# Fitting a nanobody to a patch of mixed charge on a DUF2283 protein

How do you cover a surface that is acidic, basic and greasy all at once? This site on a bacterial DUF2283 domain-containing protein sets glutamates and arginines beside leucines and prolines. A binder has to bury nonpolar surface while compensating any charged group it takes out of water.

Target sequence: METIRATIEWTPEIDRFVLWNDDLAGRAFVPEPFGDVTDNLLLELDEHEQETGRIVGVELAILEFDRWDDLPKLDLLWQLPGQEPLPLDELLRREQRRLRQQVARAASPA

Starting binder, a 113-residue nanobody: EVQLVESGGGVVQPGGSLRLSCVASRITISKITMAWYRQTPGNQRDWLATILKDDFLAYADSVKGRFTVSRDNAKNTVYLQMNSLRPEDTALYYCRDSTGEYWGQGTLVTVSS

This is the structural model for those sequences.
Amino acid sequence: METIRATIEWTPEIDRFVLWNDDLAGRAFVPEPFGDVTDNLLLELDEHEQETGRIVGVELAILEFDRWDDLPKLDLLWQLPGQEPLPLDELLRREQRRLRQQVARAASPA
Amino acid sequence: EVQLVESGGGVVQPGGSLRLSCVASRITISKITMAWYRQTPGNQRDWLATILKDDFLAYADSVKGRFTVSRDNAKNTVYLQMNSLRPEDTALYYCRDSTGEYWGQGTLVTVSS
């Protein structure tokens, strides 16, 4: 199982969450839906616009995502800076919990 | 609530060995990824080693070949076997479950002549 370096880009206003494969930063890609139209694998393209089979990233509406059975089973471990490498499903579940708590805390005036 | 309790820390000379234990309650470790971290004062916790639910293993470069992670599902316990210990391995050692933000209290390892 391959370990890749990863970063998160989250746009809270529209709940667009992207988990980037930083080992493939800057590579051309095309979105491939899994489940709903908001949920995409980002598939690497070569110089001839052909799919290479590598994953540039994963995009989804993280706060509301609940179709865990539709999540692609990738043979990859995703390592955020300074953290343990995790399978995609474990990483996304942990980030969903964290971000839901963050949003709930921000909605509760002190 | 999930509880993780580390033990097995102590004082050893350089080149020595220790085995740390992490006993978990209210979470089944065979179904999740478990990891070991360490921390020195004033610094962030550094990832060391990971054991996946399928027993796949990953190690940080700084400990690869010297540390071995394993698990006993019947005892709900994760182990860190530390060999060829160095003074820079002196730290407070923590285990972590991957599905939540739960940390143990830590166990202190001091490598000193």
């Amino acid at each position: 199982m391959e370990t890749i370096r990863a970063t998160i880009e989250w746009t809270p206003e529209i709940d667009r969450f992207v988990l980037w494969n930083d080992d493939l930063a800057g590579r051309a890609f095309v979105p491939e839906p899994f489940g709903d139209v908001t949920d995409n694998l980002l598939l690497e393209l070569d110089e001839h616009e052909q799919e290479t089979g590598r994953i540039v990233g994963v995009e989804l509406a993280i706060l509301e995502f609940d179709r865990w059975d539709d999540l692609p089973k990738l043979d990859l471990l995703w390592q955020l800076p300074g953290q343990e490498p995790l399978p995609l499903d474990e990483l996304l579940r942990r980030e969903q919990r964290r971000l839901r708590q963050q949003v709930a805390r921000a909605a509760s005036p002190a | 609530e999930v509880q993780l309790v580390e033990s097995g820390g102590g004082v050893v000379q350089p080149g020595g060995s220790l085995r740390l234990s992490c006993v978990a309650s209210r979470i089944t470790i065979s179904k999740i990824t478990m990891a070991w971290y360490r921390q020195t004062p004033g610094n962030q916790r550094d990832w060391l080693a990971t054991i996946l639910k399928d027993d796949f293993l990953a190690y940080a470069d700084s400990v690869k070949g010297r540390f071995t992670v394993s698990r006993d599902n019947a005892k709900n316990t994760v182990y860190l076997q530390m060999n060829s210990l160095r003074p820079e391995d002196t730290a407070l050692y923590y285990c972590r479950d991957s599905t939540g933000e739960y940390w143990g209290q830590g166990t202190l390892v001091t490598v000193s002549s």

Every structure and outcome here comes from computation, with nothing measured at the bench. Residues are numbered sequentially along each chain, not by an antibody scheme. Each trial alters the running best, which at first is the starting nanobody.

## Trial 1: R96M

The binder's R96, in CDR3, forms a salt bridge with target E84 and lies against target R94, despite their like charges. With methionine there, the design ranks worse and is set aside. The variant has no reliable predicted placement on the target. Methionine removes any repulsion from R94, but the lost salt bridge probably matters more.

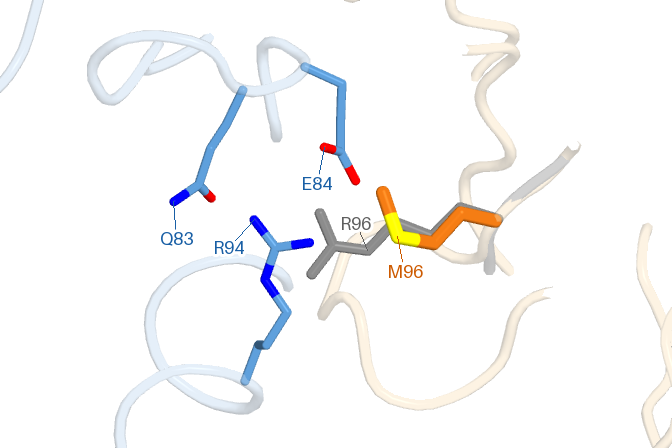
R96M overlaid on the earlier design's pose, with the old side chain gray, the new one orange, and target Q83, E84 and R94 blue. Dashes in these pictures mark polar contacts in a single prediction; the text goes by what most predictions agree on, which may be fewer bonds.

## Trial 2: G100D

G100 in the binder's CDR3 only grazes target R94. Aspartate scores above glycine here, and this design becomes the running best. D100 makes just light contact with target R94 and R97, so the benefit may come from placing a negative charge near an arginine-rich helix.

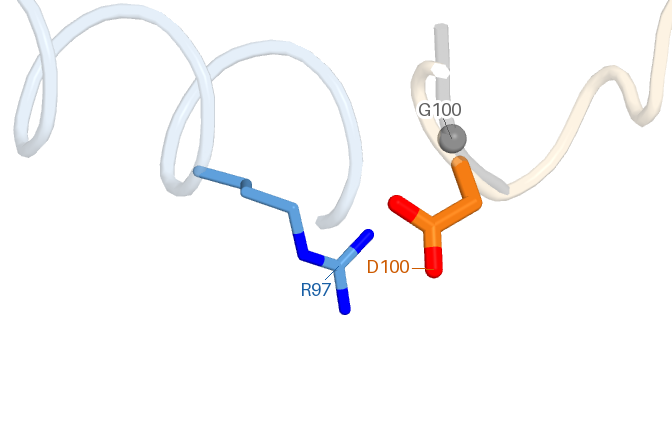
G100D beside target R97.

## Trial 3: A58L

The binder's A58, in CDR2, brushes target P85. Leucine is expected to reduce affinity sharply, so alanine stays. The modelled complex becomes uncertain, perhaps because there is too little room beside the proline for a larger side chain.

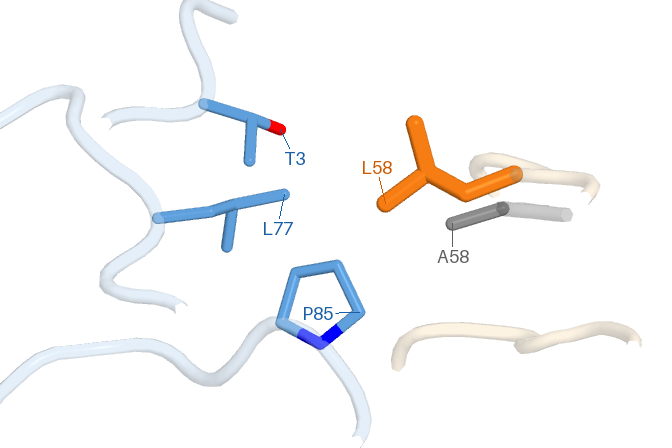
A58L with target T3, L77 and P85.

## Trial 4: T33N

T33 in the binder's CDR1 hydrogen-bonds to target E90. The asparagine variant ranks worse and is dropped. N33 rests against target L86 without making the bond to E90. Asparagine can donate hydrogen bonds, but its amide apparently does not sit where the threonine hydroxyl does.

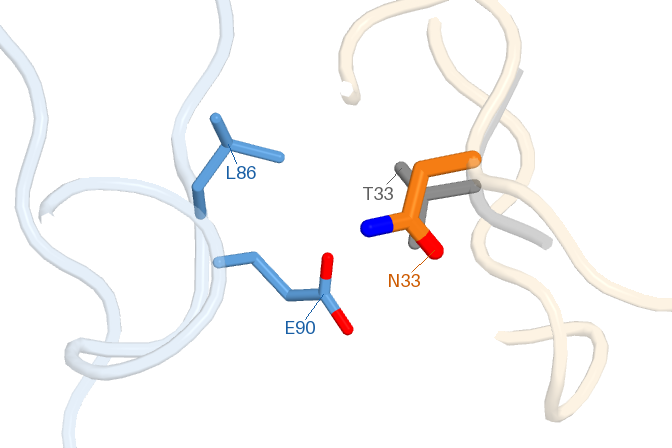
T33N near target L86 and E90.

## Trial 5: T33Y

The same binder threonine, the partner of target E90, now becomes tyrosine. This scores far below the running best, and T33 is retained. No dependable binding geometry emerges. Tyrosine carries its hydroxyl at the far end of a bulky ring, so, as with asparagine, the polar group is probably out of place.

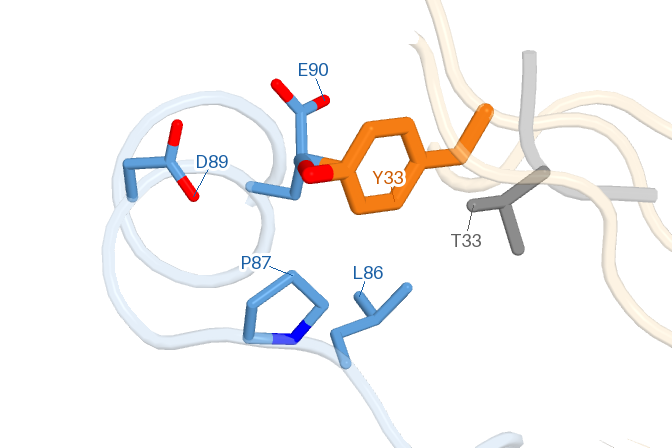
T33Y among target L86, P87, D89 and E90.

## Trial 6: L52V

The binder's L52, in CDR2, leans on target L77. Shortening it to valine leaves the ranking about the same, and the running best keeps leucine. V52 touches target L77 and P87. Elsewhere, binder T50 picks up target P85 while binder Y37 loses touch with target Q83. This nonpolar patch seems to accept either side chain.

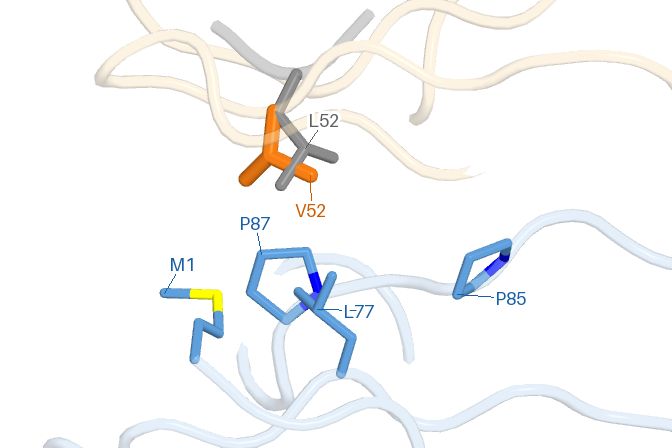
L52V with target M1, L77, P85 and P87.

## Trial 7: S98V

S98 in the binder's CDR3 nestles against target E84 and hydrogen-bonds to it, while its backbone bonds to target R94. Valine ranks far worse and is not kept. The prediction no longer settles on a clear arrangement. Valine removes the hydroxyl and adds a branch next to the backbone, and either change could disturb the fit around E84.

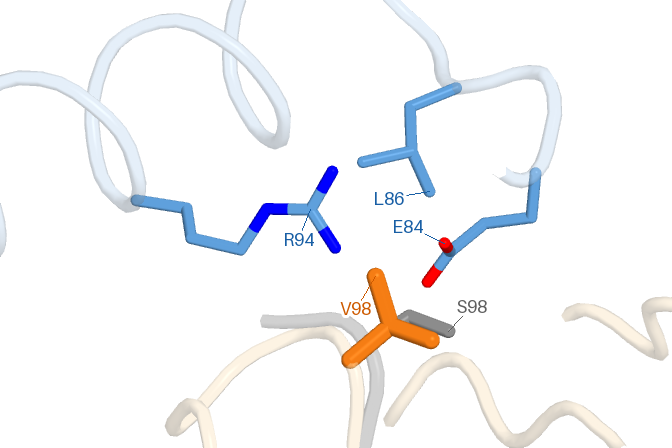
S98V overlaid on the earlier design's pose, with target E84, L86 and R94.

## Trial 8: R96N

Asparagine replaces the binder arginine that pairs with target E84 and flanks target R94. The design scores far below the running best, so R96 remains. Its position on the target is poorly defined. With neither a long neutral residue nor a short polar one matching arginine, the likely requirement is a positive charge that can reach E84.

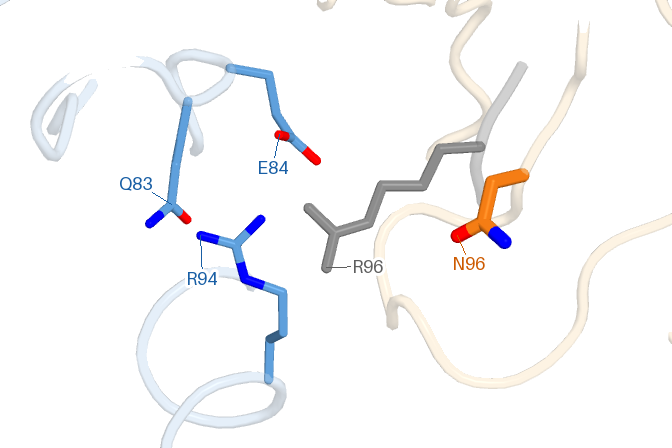
R96N near target Q83, E84 and R94.

## Trial 9: T99V/E101D

In the binder's CDR3, T99 hydrogen-bonds through its backbone to target R97, and E101 skims target R94 and R98. Together, the substitutions are expected to enhance affinity, and both enter the running best.

V99 now lies against target E90, and D101 sits closely against R94. Binder T50 and L52 also gain contact with target E84 and P87, respectively. A nonpolar residue at 99 and a shorter acid at 101 may seat the loop more snugly, but their contributions cannot be separated.

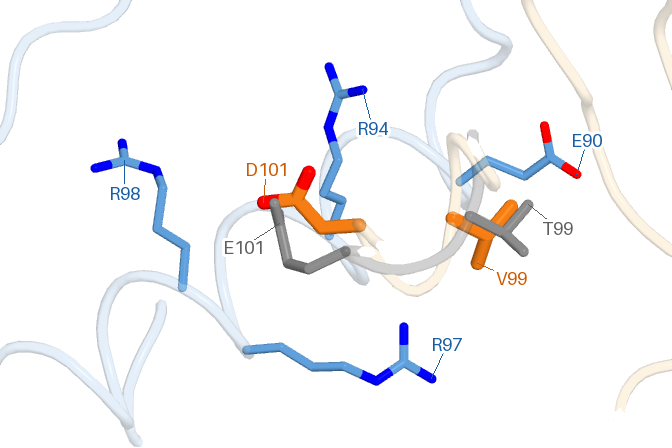
T99V/E101D with target E90, R94, R97 and R98.

## Trial 10: A35Y/V99T

The binder's A35, in CDR1, sits against target E84, and its V99 against target E90. Putting tyrosine at 35 and restoring threonine at 99 makes the design rank far worse, and neither is adopted. The complex cannot be placed with confidence. Earlier designs accommodate T99, so a tyrosine crowding E84 is the likelier culprit, though it is not tested alone.

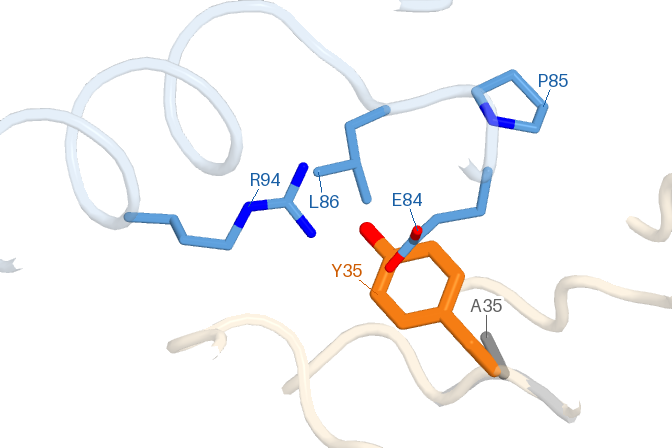
A35Y overlaid on the earlier design's pose, with target E84, P85, L86 and R94.

## Trial 11: D101N

Binder D101, which rests against target R94, is exchanged for its amide counterpart. Predicted affinity falls steeply, and aspartate stays. The variant has no trustworthy docked structure. Because the shape changes so little, and glutamate also supports a complex here, the missing negative charge is the most plausible cause.

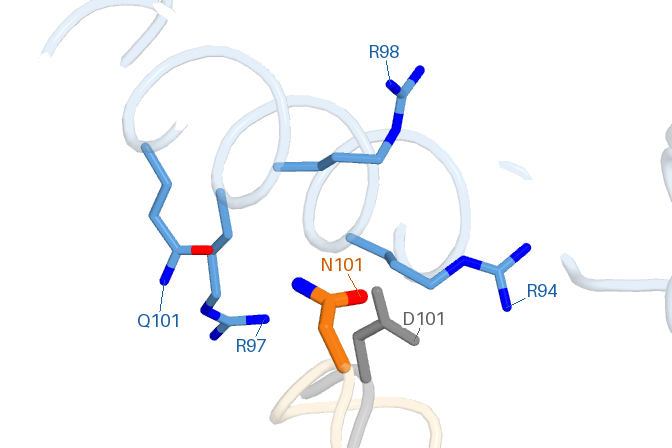
D101N overlaid on the earlier design's pose, with target R94, R97, R98 and Q101.

## Trial 12: I32S

I32 in the binder's CDR1 makes only glancing contact with target E90. The serine variant ranks better and takes over as the running best. S32 has no consistent contact with the target. Binder K53 now meets E90, while the backbone of binder T33 loses its hydrogen bond to that glutamate. The loops may shift slightly, but the contacts do not clearly explain the gain.

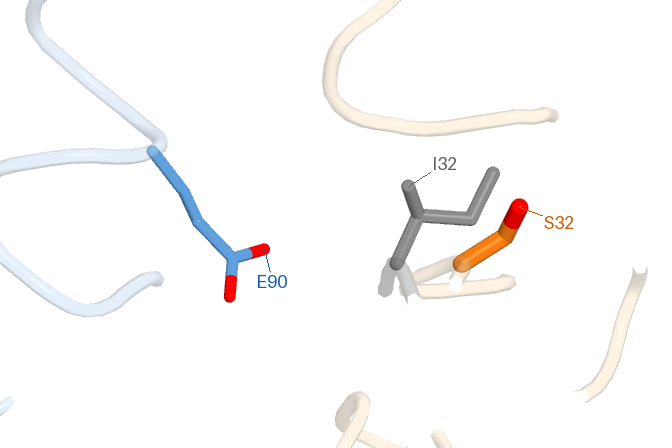
I32S near target E90.

## Trial 13: S98T/V99I

Binder S98 hydrogen-bonds to target E84, touches target L86 and bonds through its backbone to target R94. Binder V99 contacts target E90 and makes a backbone hydrogen bond to target R97. Enlarging each by one carbon gives a design that scores far below the running best and is discarded.

T98 keeps the contacts with E84 and L86 but loses the backbone bond to R94. I99 keeps the bond to R97 but leaves E90. This stretch may have little room to spare. Threonine shares the branching of the valine tried at 98, although either substitution could be responsible here.

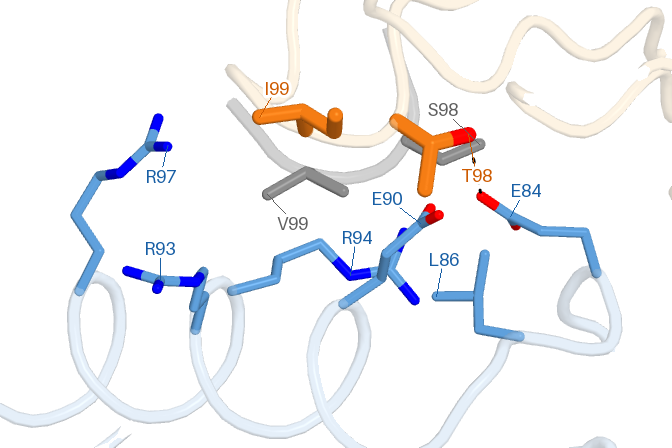
S98T/V99I with target E84, L86, E90, R93, R94 and R97.

## Trial 14: F56Y

The binder's F56, in CDR2, lies across target M1 and L77. Tyrosine is expected to enhance affinity and is carried into the running best. Y56 preserves both contacts and adds a hydrogen bond to the backbone of M1. The hydroxyl probably earns the gain, supplying a polar link without disturbing the ring.

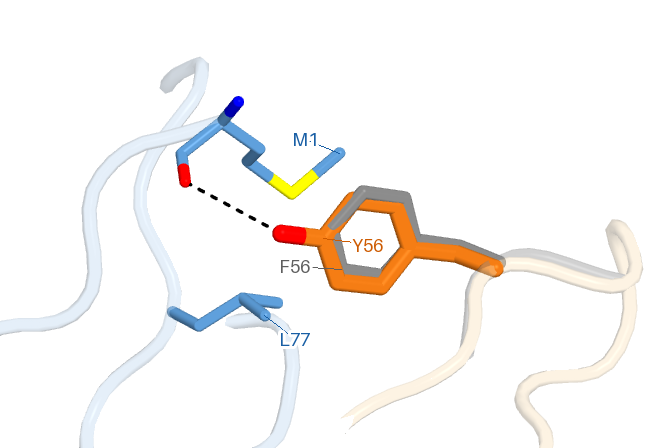
F56Y against target M1 and L77.

## Trial 15: T28N

T28 in the binder's CDR1 has no lasting contact with the target. Asparagine scores about level with it, so the running best is unchanged. N28 does not engage the target either, consistent with a position outside the interface.

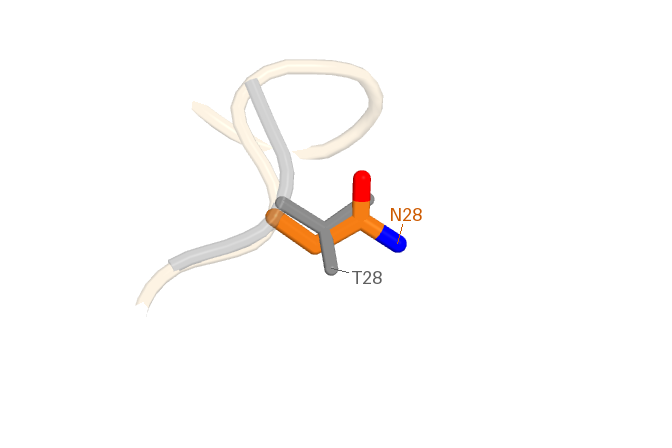
T28N, with no target residue close enough to show.

## Trial 16: Y56W

Binder Y56 covers target M1 and L77 and hydrogen-bonds to the M1 backbone. Tryptophan ranks worse, leaving tyrosine in place. W56 still touches M1 but gives up L77 and the hydrogen bond. In the binder's framework, Y37 loses contact with target Q83, and W47 loses its backbone hydrogen bond with target G82. The larger ring may nudge the whole nanobody out of position.

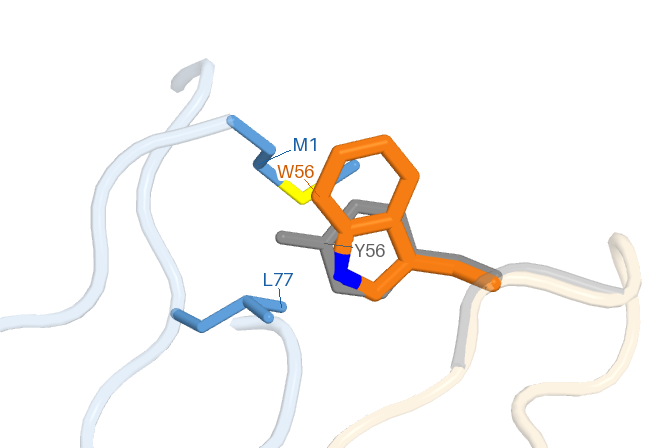
Y56W with target M1 and L77.

## Trial 17: L52I/D100L

In the running best, binder L52 contacts target L77 and P87, and binder D100 forms a salt bridge with target R97. The double substitution is expected to reduce affinity and is not taken forward.

I52 touches the same residues as leucine. L100 has a backbone hydrogen bond to R97 in place of the salt bridge, and binder R96 gains a hydrogen bond to target Q83. Since position 52 tolerates valine, the lost charge at 100 is the more likely cause, though the pairing leaves this open.

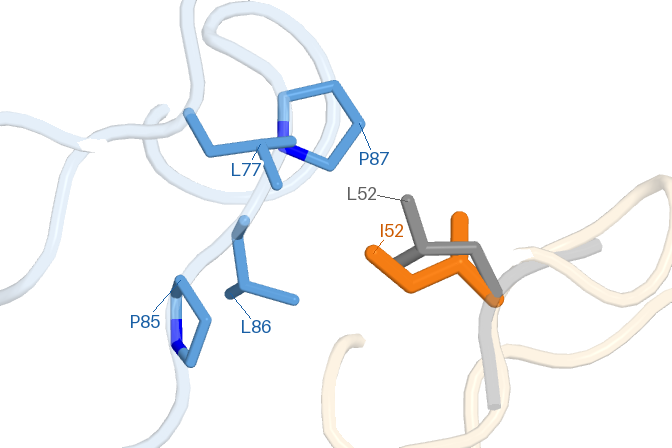
L52I among target L77, P85, L86 and P87.

## Trial 18: Y56A/R96A

Binder Y56 engages target M1 and L77, while binder R96 pairs with target E84 and borders target R94. With both cut back to alanine, the design scores far below the running best, which stands.

Neither alanine holds a contact with the target. Binder A35 and T50 also lose target E84, and binder Y37 loses target Q83. New contacts from binder S98 to target R94 and binder V99 to target L86 evidently do not compensate. The loss fits the earlier results at both positions, but cannot be divided between them.

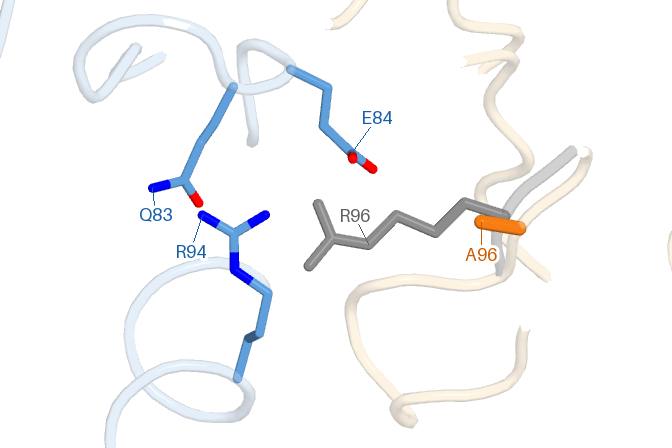
R96A near target Q83, E84 and R94.

## What this target wants from a binder

The best design overall is the one from trial 14, carrying I32S/F56Y/T99V/G100D/E101D. It ranks far better than the starting nanobody, and its interface is predicted with confidence.

Final sequence: EVQLVESGGGVVQPGGSLRLSCVASRITISKSTMAWYRQTPGNQRDWLATILKDDYLAYADSVKGRFTVSRDNAKNTVYLQMNSLRPEDTALYYCRDSVDDYWGQGTLVTVSS

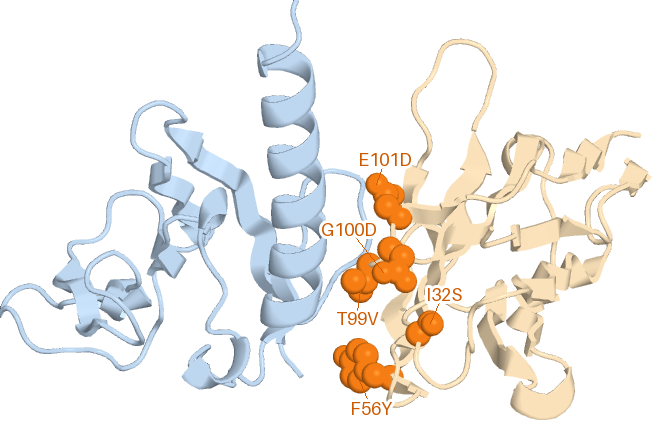
The whole final complex, with the target pale blue, the binder pale orange and side chains that differ from the start as orange spheres.

The predictions favor a binder built around target E84. Binder R96 supplies the positive charge, S98 and Y37 supply hydrogen bonds, and A35, T50 and W47 surround the glutamate. Y37 and W47 are never varied, so the case for them rests on modelled contacts alone.

Along the target's helix, the predictions favor acids at binder positions 100 and 101, facing R97 and R94, with valine at 99 in that combination. Target E90 is best served by the short hydroxyl side chain of binder T33. On the nonpolar patch formed by target M1, L77 and P87, the preference is for leucine or valine at binder position 52 and tyrosine at 56. Serine is favored over isoleucine at binder position 32, for reasons that remain unclear.

The changes to avoid, by these predictions, are neutralizing binder R96 or D101, and probably D100, and enlarging the side chains at 33, 56 and 58 beyond those of the final design. Extra bulk at 98 also looks unfavorable, as it may at 35 and 99, where the evidence comes only from paired substitutions.